Engineer: The target is an Impact N-terminal domain-containing protein from an unclassified Rhodococcus, possibly just one domain of it.

Target sequence: MPAGTDIVAETEVKHSRFIAVLRRVDRATEAQDFLDEQRRRYPDARHHCWAYIAGDEPSERAERAGDDGEPAGTAGVPMLQVMRTRDLVDVAVVVTRYFGGVKLGAGGLVRAYSGRWQRWSTRRHWSAANASSC

Starting minibinder: NEDEEVRRMRDEFRSLIYRLARRESPKLLLIAVIIMYPVNSFVFRYFEESARSPEAREEIREDMREGLEALREFVRRVEAAQ

Predicted structure:
Amino acid sequence: MPAGTDIVAETEVKHSRFIAVLRRVDRATEAQDFLDEQRRRYPDARHHCWAYIAGDEPSERAERAGDDGEPAGTAGVPMLQVMRTRDLVDVAVVVTRYFGGVKLGAGGLVRAYSGRWQRWSTRRHWSAANASSC
Amino acid sequence: NEDEEVRRMRDEFRSLIYRLARRESPKLLLIAVIIMYPVNSFVFRYFEESARSPEAREEIREDMREGLEALREFVRRVEAAQ
């Protein structure tokens, strides 16, 4: 499998930063290495929720998810279920969050992405909070 | 157990996220993921673990309702645009 380029989405909503990274991986060991890279790249974050589907042959395909300190089944398993709704195999996703100390509301989070998704959807890397990213 | 509306809102929230992710867009998949984790960790968990007073719990329910309304609208627009 050719190595893929990471697809990155990040946003900053008052005192919180969210970074989601999707990478193509051929095997579970590559997915684990990817998770370790994200932990080293963002060491200040307490949680790196993750999921992957990796393996070219159906008999060797692994599907895994992790909540990284969240209650079991509340983050990683839903992420994996989301990934299963597509014909994407050999992918891993990690979501990293920096906690900023101000409670983030569900409405504010959803509106931050829904208001800008079409501009973001045409880019490989998107920073929703950064108009000066050029 | 103690708040049937919140349970219904959690179930609907998950259903709408899955509808977003079914679109043929890897970036909508990523958006679905980056919404799912924070909402589960910082809205639903906060409601269960920290909110004690009826006033605080009602404020969080209102935030959940706003989040669902925004997500319903988002999903409708995405589905209509295909």
């Amino acid at each position: 499998m050719p190595a893929g380029t990471d697809i990155v989405a990040e946003t900053e909503v008052k005192h919180s930063r969210f970074i989601a990274v999707l990478r193509r991986v051929d095997r579970a060991t590559e997915a684990q290495d990817f998770l370790d890279e994200q932990r080293r790249r963002y060491p200040d974050a307490r949680h790196h929720c993750w999921a992957y589907i990796a393996g070219d042959e159906p008999s060797e395909r692994a599907e895994r998810a992790g909540d990284d300190g969240e209650p079991a089944g509340t983050a990683g398993v839903p992420m994996l279920q989301v990934m299963r709704t597509r014909d994407l195999v050999d992918v891993a996703v990690v979501v990293t969050r920096y906690f900023g100390g101000v409670k983030l509301g569900a409405g504010g989070l959803v509106r931050a992405y829904s208001g800008r998704w079409q501009r973001w959807s045409t880019r490989r890397h998107w920073s929703a909070a950064n108009a000066s990213s050029c | 157990n103690e708040d049937e509306e919140v349970r219904r809102m959690r179930d609907e929230f998950r259903s709408l996220i899955y509808r977003l992710a079914r679109r043929e867009s890897p970036k909508l998949l990523l958006i679905a993921v980056i919404i799912m984790y924070p909402v589960n960790s910082f809205v639903f968990r906060y409601f269960e673990e920290s909110a004690r007073s009826p006033e605080a719990r009602e404020e969080i329910r209102e935030d959940m309702r706003e989040g669902l309304e925004a997500l319903r609208e988002f999903v409708r627009r995405v589905e209509a645009a295909q």

Where does the binder sit?

Analyst: Its second helix lies against target strands bearing F18 and A20, between target helices bearing V82 on one side and V110 and Y113 on the other. Its first and third helices flank that contact. All structures and outcomes here are computed rather than measured.

Engineer: The first trial is A21S+R22K, in helix 1. Binder A21 grazes target V82, T85 and R86, while R22 rests on target T85. What happens?

Analyst: The pair is predicted to impair binding, so the start remains the working design. No reliable pose emerges, leaving no contacts to explain the loss.

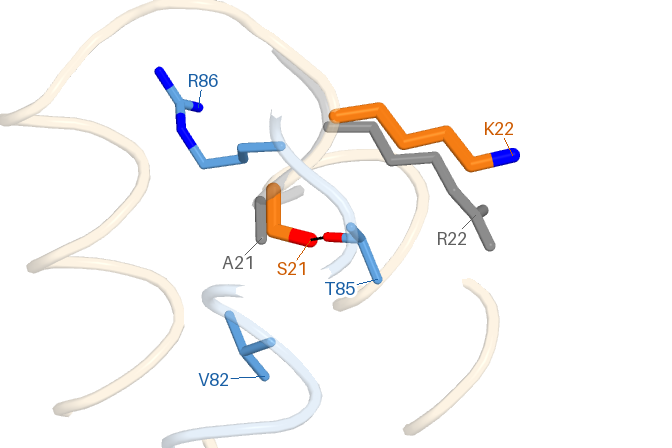
A21S+R22K near target V82, T85 and R86, with old side chains gray, new ones orange and target residues blue. Dashes in these pictures mark polar contacts in a single prediction; some don't hold up in repeat predictions, and the text doesn't count them.

Engineer: What about R45K+A70I? Binder R45 brushes target P71, and A70 sits against target V110 and R111.

Analyst: Predicted affinity is about the same, and neither is kept. I70 adds target G107, while K45 lies near the like-charged target K103. Extra packing and repulsion might cancel, or both might matter little.

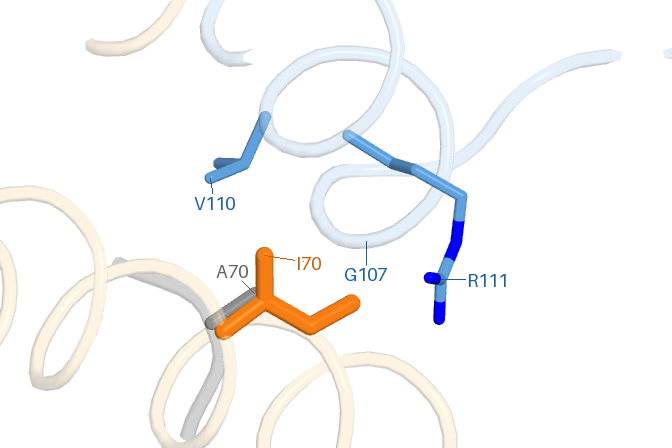
A70I beside target G107, V110 and R111.

Engineer: Next is I31Y+S41D+F42M, in helix 2. Binder I31 contacts target Y113, W117 and W120, S41 has no steady partner, and F42 meets target R97.

Analyst: This variant is predicted to bind worse and is dropped. Its placement is uncertain. Tyrosine may be too bulky among those target aromatics, but the trial cannot single it out.

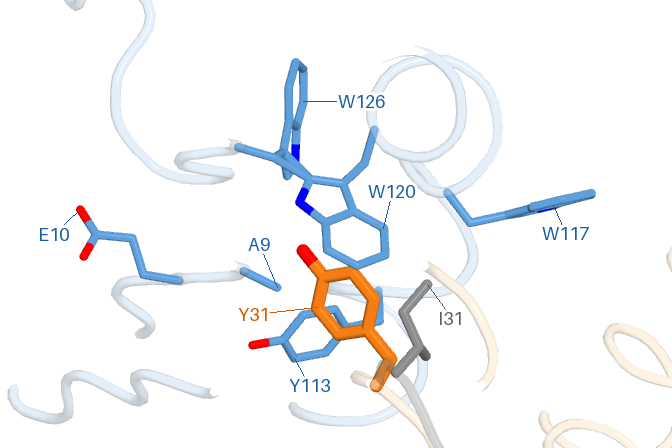
I31Y laid onto the earlier pose, near target Y113, W117 and W120.

Engineer: And F42M+F44H? Binder F42 still leans on target R97, and F44 has no consistent target contact.

Analyst: Together they are predicted to improve binding, and both enter the working design. M42 lies against target A106, and H44 reaches target P71 and T74. A flexible methionine and a more polar ring may suit this loop-lined edge, though their contributions are not separated.

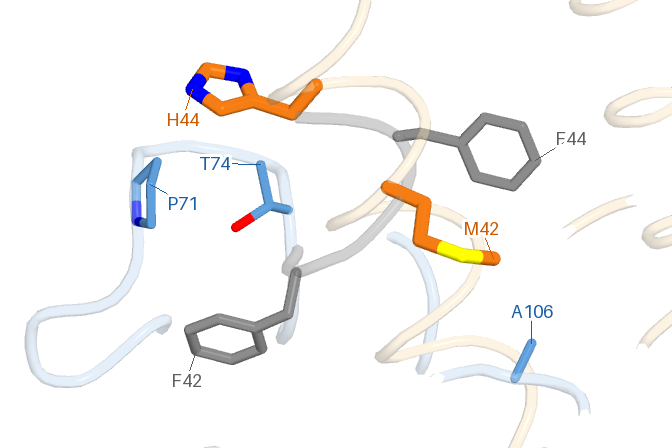
F42M+F44H with target P71, T74 and A106, the old binder laid onto the new pose.

Engineer: Then comes P38V. This binder proline sits within helix 2, against target A106 and L109.

Analyst: Predicted affinity is much higher, and V38 is carried forward. It contacts target F18 and L109, while neighboring binder Y37 gains target F18 and R97. Proline lacks the backbone NH needed for helical hydrogen bonding, so removing it probably lets the helix settle better into the site.

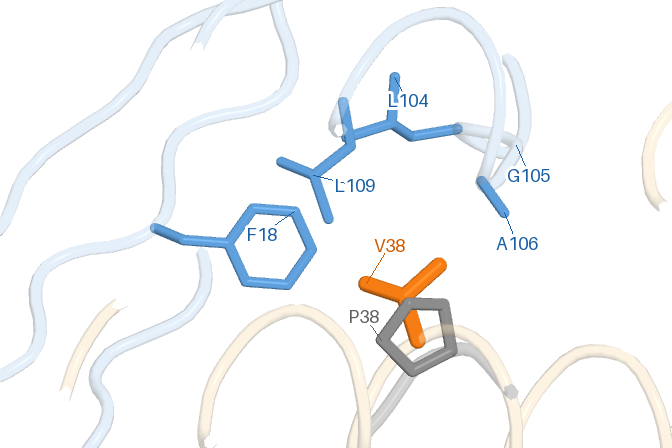
P38V among target F18, A106 and L109.

Engineer: How does A21M+E24M+V39Y fare? All start with glancing contacts: binder A21 with target V82, T85 and R86, loop residue E24 with target R86, and V39 with target A106.

Analyst: The combination is predicted to be deleterious and is discarded. M21 packs against target V82 and T85, M24 against Y113 and Y39 against A106, and both methionines form backbone hydrogen bonds with target R86. However, binder Y18 loses target V82 and T85, so the larger side chains may displace existing packing.

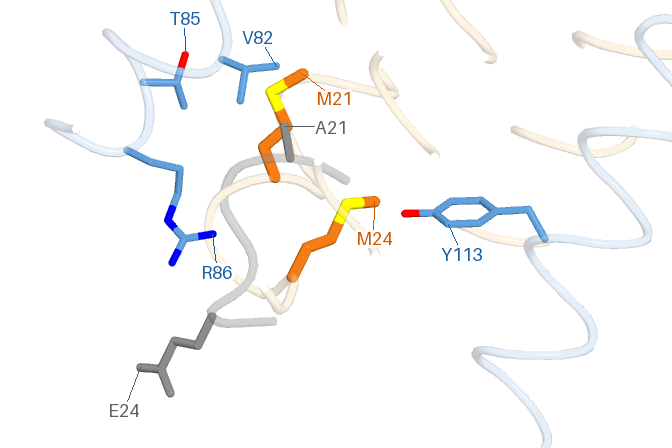
E24M and A21M with target V82, T85, R86 and Y113, the old binder laid onto the new pose.

Engineer: Consider I17Y+S25W+I34M. Binder I17 skims target V82, S25 skims target R86, and I34 nestles against target F18, A20, L109 and Y113.

Analyst: They are predicted to be neutral, so the working design stands. Y17 rests on target V82, W25 stays marginal, and M34 trades target L109 for A9. Methionine plausibly covers this hydrophobic patch much as isoleucine does.

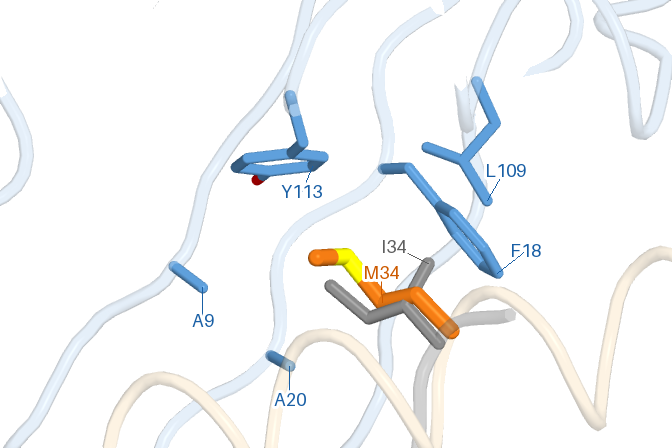
I34M among target A9, F18, A20, L109 and Y113.

Engineer: What does L71M do alone? Binder L71, in helix 3, touches target V110.

Analyst: Predicted binding is essentially unchanged, and leucine stays. M71 touches the same valine, suggesting that either nonpolar side chain serves.

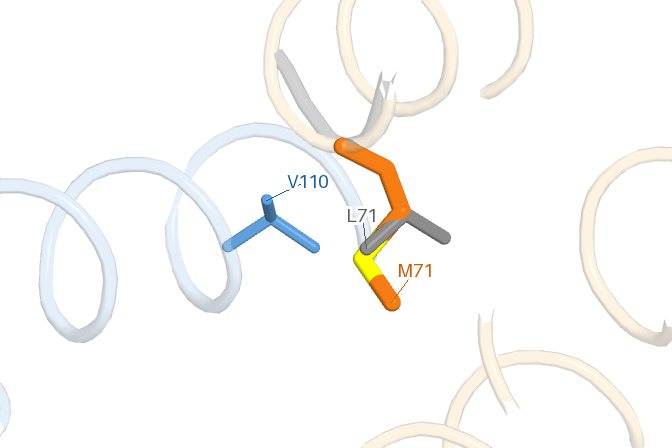
L71M beside target V110.

Engineer: Now Y18F+P26L+N40S. Binder Y18 lies on target V82 and T85, P26 on target I7 and C134, and N40 on target P78.

Analyst: This set is predicted to be beneficial, and all three join the working design. Binder F18 keeps the tyrosine's partners, L26 keeps target I7, and S40 retains target P78 while hydrogen bonding to the target T74 backbone. Binder R14 also gains a hydrogen bond to target Q81. Small, polar serine may fit well beside the target loop, but it is not tested alone.

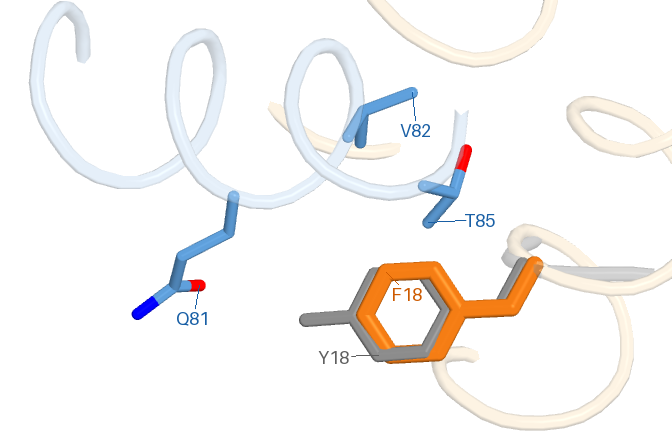
Y18F near target Q81, V82 and T85.

Engineer: F18Y restores the hydroxyl on the binder ring that contacts target V82 and T85. Does it matter?

Analyst: The reversal is predicted to be neutral, so phenylalanine remains. Tyrosine makes the same contacts, which suggests that the preceding gain comes from P26L, N40S or both.

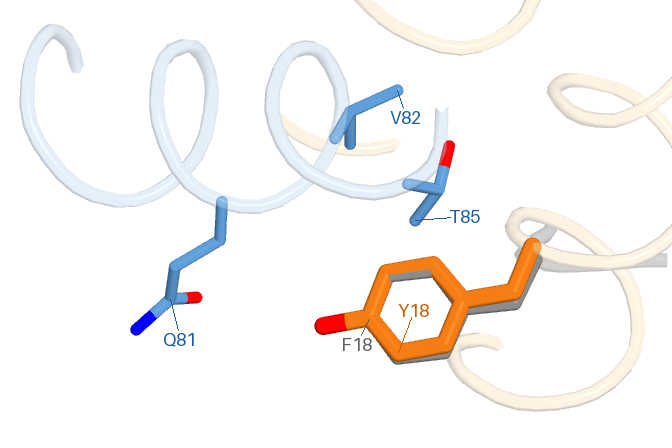
F18Y near target Q81, V82 and T85.

Engineer: What about M36K, where the binder's helix 2 methionine meets target P78 and V82?

Analyst: Predicted affinity hardly moves, and M36 is retained. Lysine keeps both contacts, presumably through its hydrocarbon stem, although the hydrogen bonds from binder R14 and S40 to the target disappear.

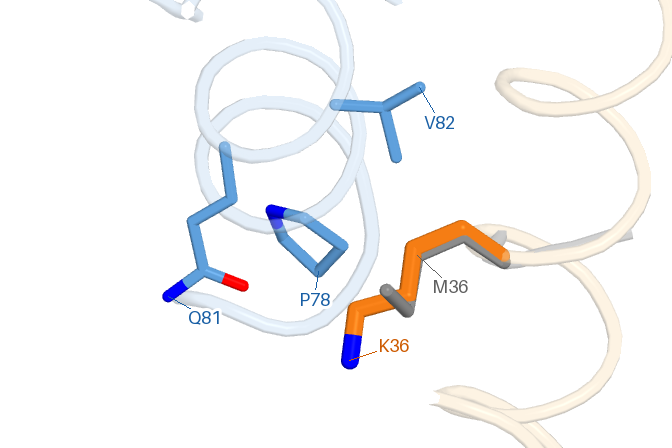
M36K beside target P78, Q81 and V82.

Engineer: Next, L28A+L71R+V78N. Binder L28 and V78 both press on target W117, and L71 on target V110.

Analyst: The variant is predicted to bind far worse and is rejected. It has no dependable pose. A likely cause is that shrinking one hydrophobic side chain and making the others charged or polar undermines packing on this target helix, or within the binder itself.

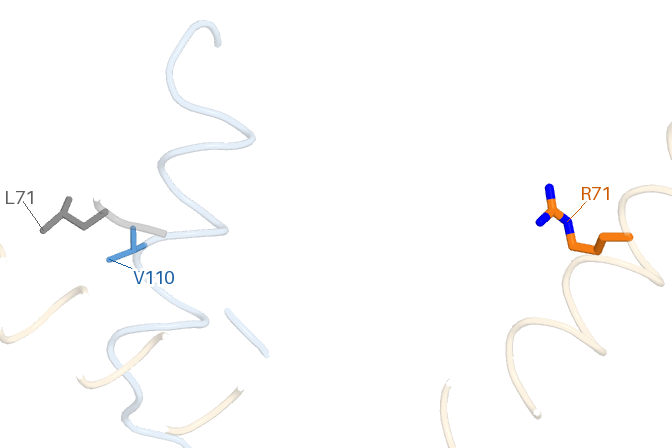
L71R laid onto the earlier pose, beside target V110.

Engineer: And V38Q? Binder V38 currently contacts target F18, A106 and L109.

Analyst: Glutamine is predicted to bind about as well, and valine stays. Q38 keeps target L109 and hydrogen bonds to the target L104 backbone. Since such different side chains both serve, the earlier gain here probably owes more to losing proline than to valine itself.

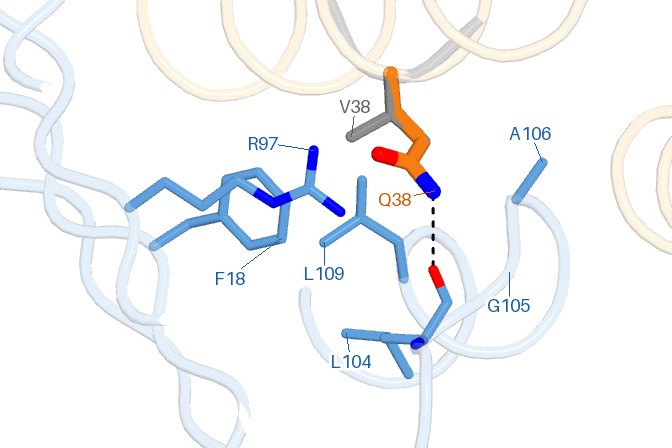
V38Q among target F18, L104, A106 and L109.

Engineer: R77P changes a binder helix 3 residue that only brushes target S114 and Q118. What follows?

Analyst: It is predicted to be neutral and is not adopted. P77 has no stable target contact, and binder V78 loses target W117. Proline may cost less near the end of a flanking helix than in the middle of the interface.

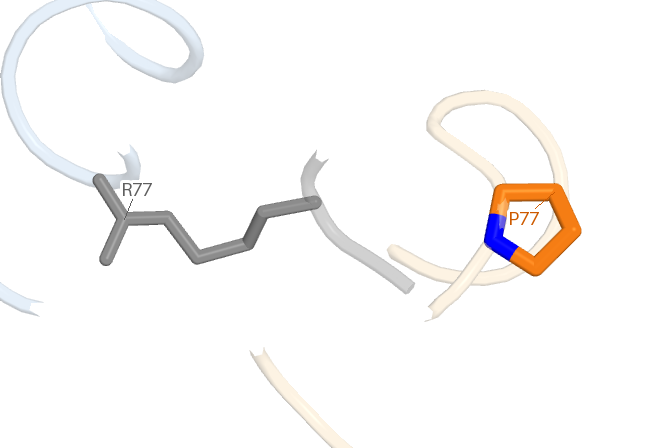
R77P, with the old binder laid onto the new pose and no target residue close enough to draw.

Engineer: What about A70I by itself? Binder A70 now rests on target V110.

Analyst: There is no appreciable change in predicted affinity, so alanine remains. I70 adds target R111, but extra bulk here appears to bring little, consistent with its earlier pairing with R45K.

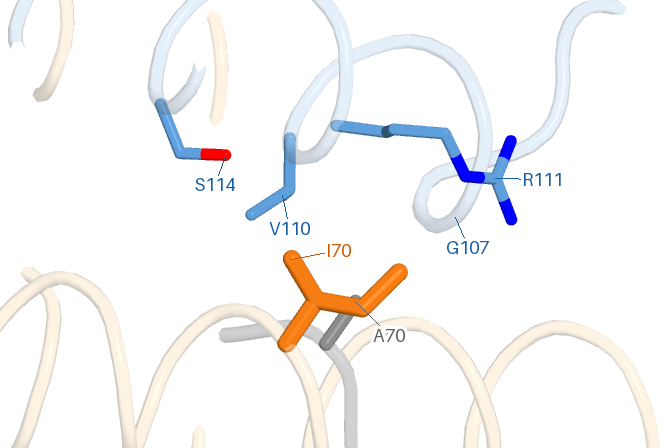
A70I near target G107, V110, R111 and S114.

Engineer: Take L28V+F74L+R77K. Binder L28 contacts target W117, F74 spans target Y113, S114 and W117, and R77 grazes target S114 and Q118.

Analyst: Predicted binding stays level, and none is kept. V28 shifts to target W120, L74 holds target S114 and W117, and K77 remains peripheral. Preserving hydrophobic character at 28 and 74 may be why the smaller side chains are tolerated.

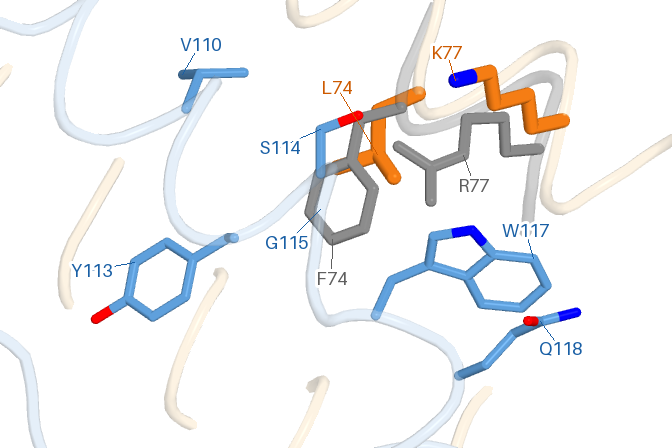
F74L and R77K near target Y113, S114, W117 and Q118.

Engineer: How about F18K+R23E+S41R? Binder F18 lies on target V82 and T85, R23 has a backbone hydrogen bond with target R86, and S41 lightly touches target T74 and L104.

Analyst: Overall they are predicted to be neutral, leaving the working design unchanged. K18 loses most of the ring's packing, while E23 preserves the backbone bond. R41 contacts target P71 and forms a salt bridge with target E70, but sits near the positive target R97. Gains and losses may offset each other.

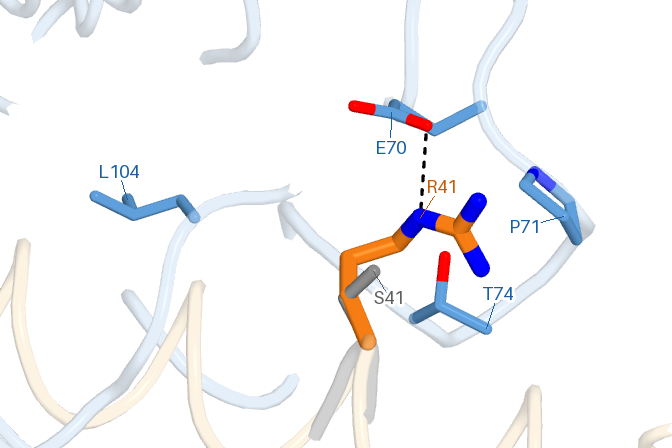
S41R with target E70, P71, T74 and L104.

Engineer: And R23A+V33L+S40N? Binder R23 has that backbone bond, V33 contacts target M79 and V82, and S40 touches target P78 and bonds to the target T74 backbone.

Analyst: Predicted affinity is lower, so the set is dropped. A23 and N40 preserve those hydrogen bonds and L33 adds target V93, but N40 leaves target P78. Binder K27 loses its hydrogen bond to target V8, Y37 its contact with target A75, and E66 its salt bridge with target R111. Larger residues at 33 or 40 may nudge the binder out of place.

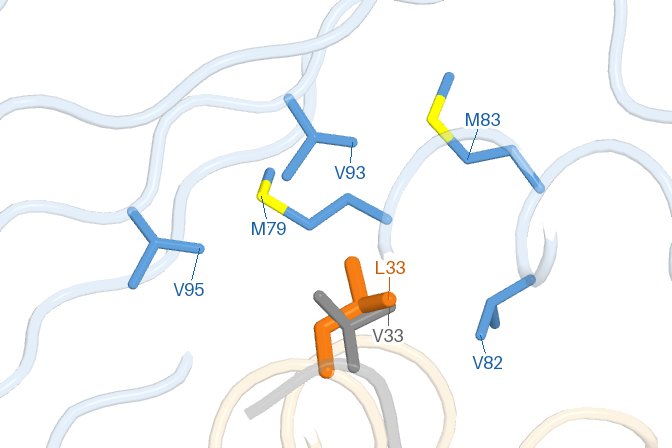
V33L among target M79, V82, M83, V93 and V95.

Engineer: Which design comes out best overall?

Analyst: The one carrying Y18F+P26L+P38V+N40S+F42M+F44H. It is predicted to bind far better than the start, with a confidently modelled interface.

Final sequence: NEDEEVRRMRDEFRSLIFRLARRESLKLLLIAVIIMYVVSSMVHRYFEESARSPEAREEIREDMREGLEALREFVRRVEAAQ

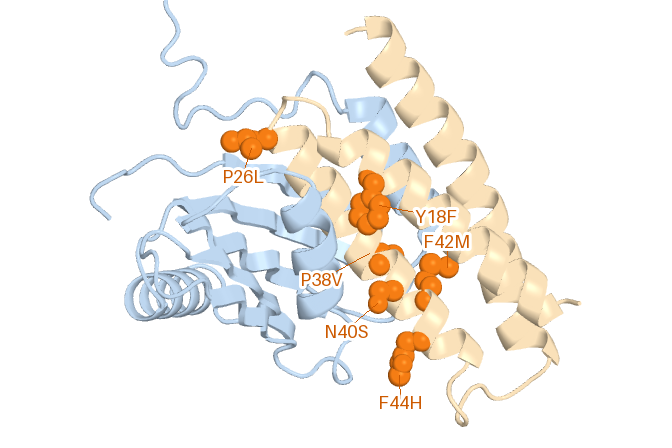
The whole final complex, target pale blue and binder pale orange, with side chains that differ from the start as orange spheres.

Engineer: So what does this target want from a binder?

Analyst: The predictions favor a largely hydrophobic central helix. Binder L30 and I34 cover the target's strands, V33 meets target M79 and V82, and Y37 packs by target F18 while hydrogen bonding to target E70. The clearest single lesson is to avoid proline at binder position 38, where valine and glutamine both serve.

Near the target's loops, the favored design has small, polar S40, flexible M42 and the polar ring of H44, while L26 meets target I7 at the helix's other end. Each of these is supported only in combination. On the flank, binder D63 hydrogen bonds to the backbone of target A106 and G107, and nonpolar residues at binder 28, 71, 74 and 78 cover target V110 and W117.

The predictions tolerate conservative replacements in that hydrophobic patch but strongly disfavor stripping it with small, polar and charged residues together. They also give no reason to add bulk simply for more contacts, since variants with larger residues at binder 21, 33 or 70 fare no better, and sometimes worse.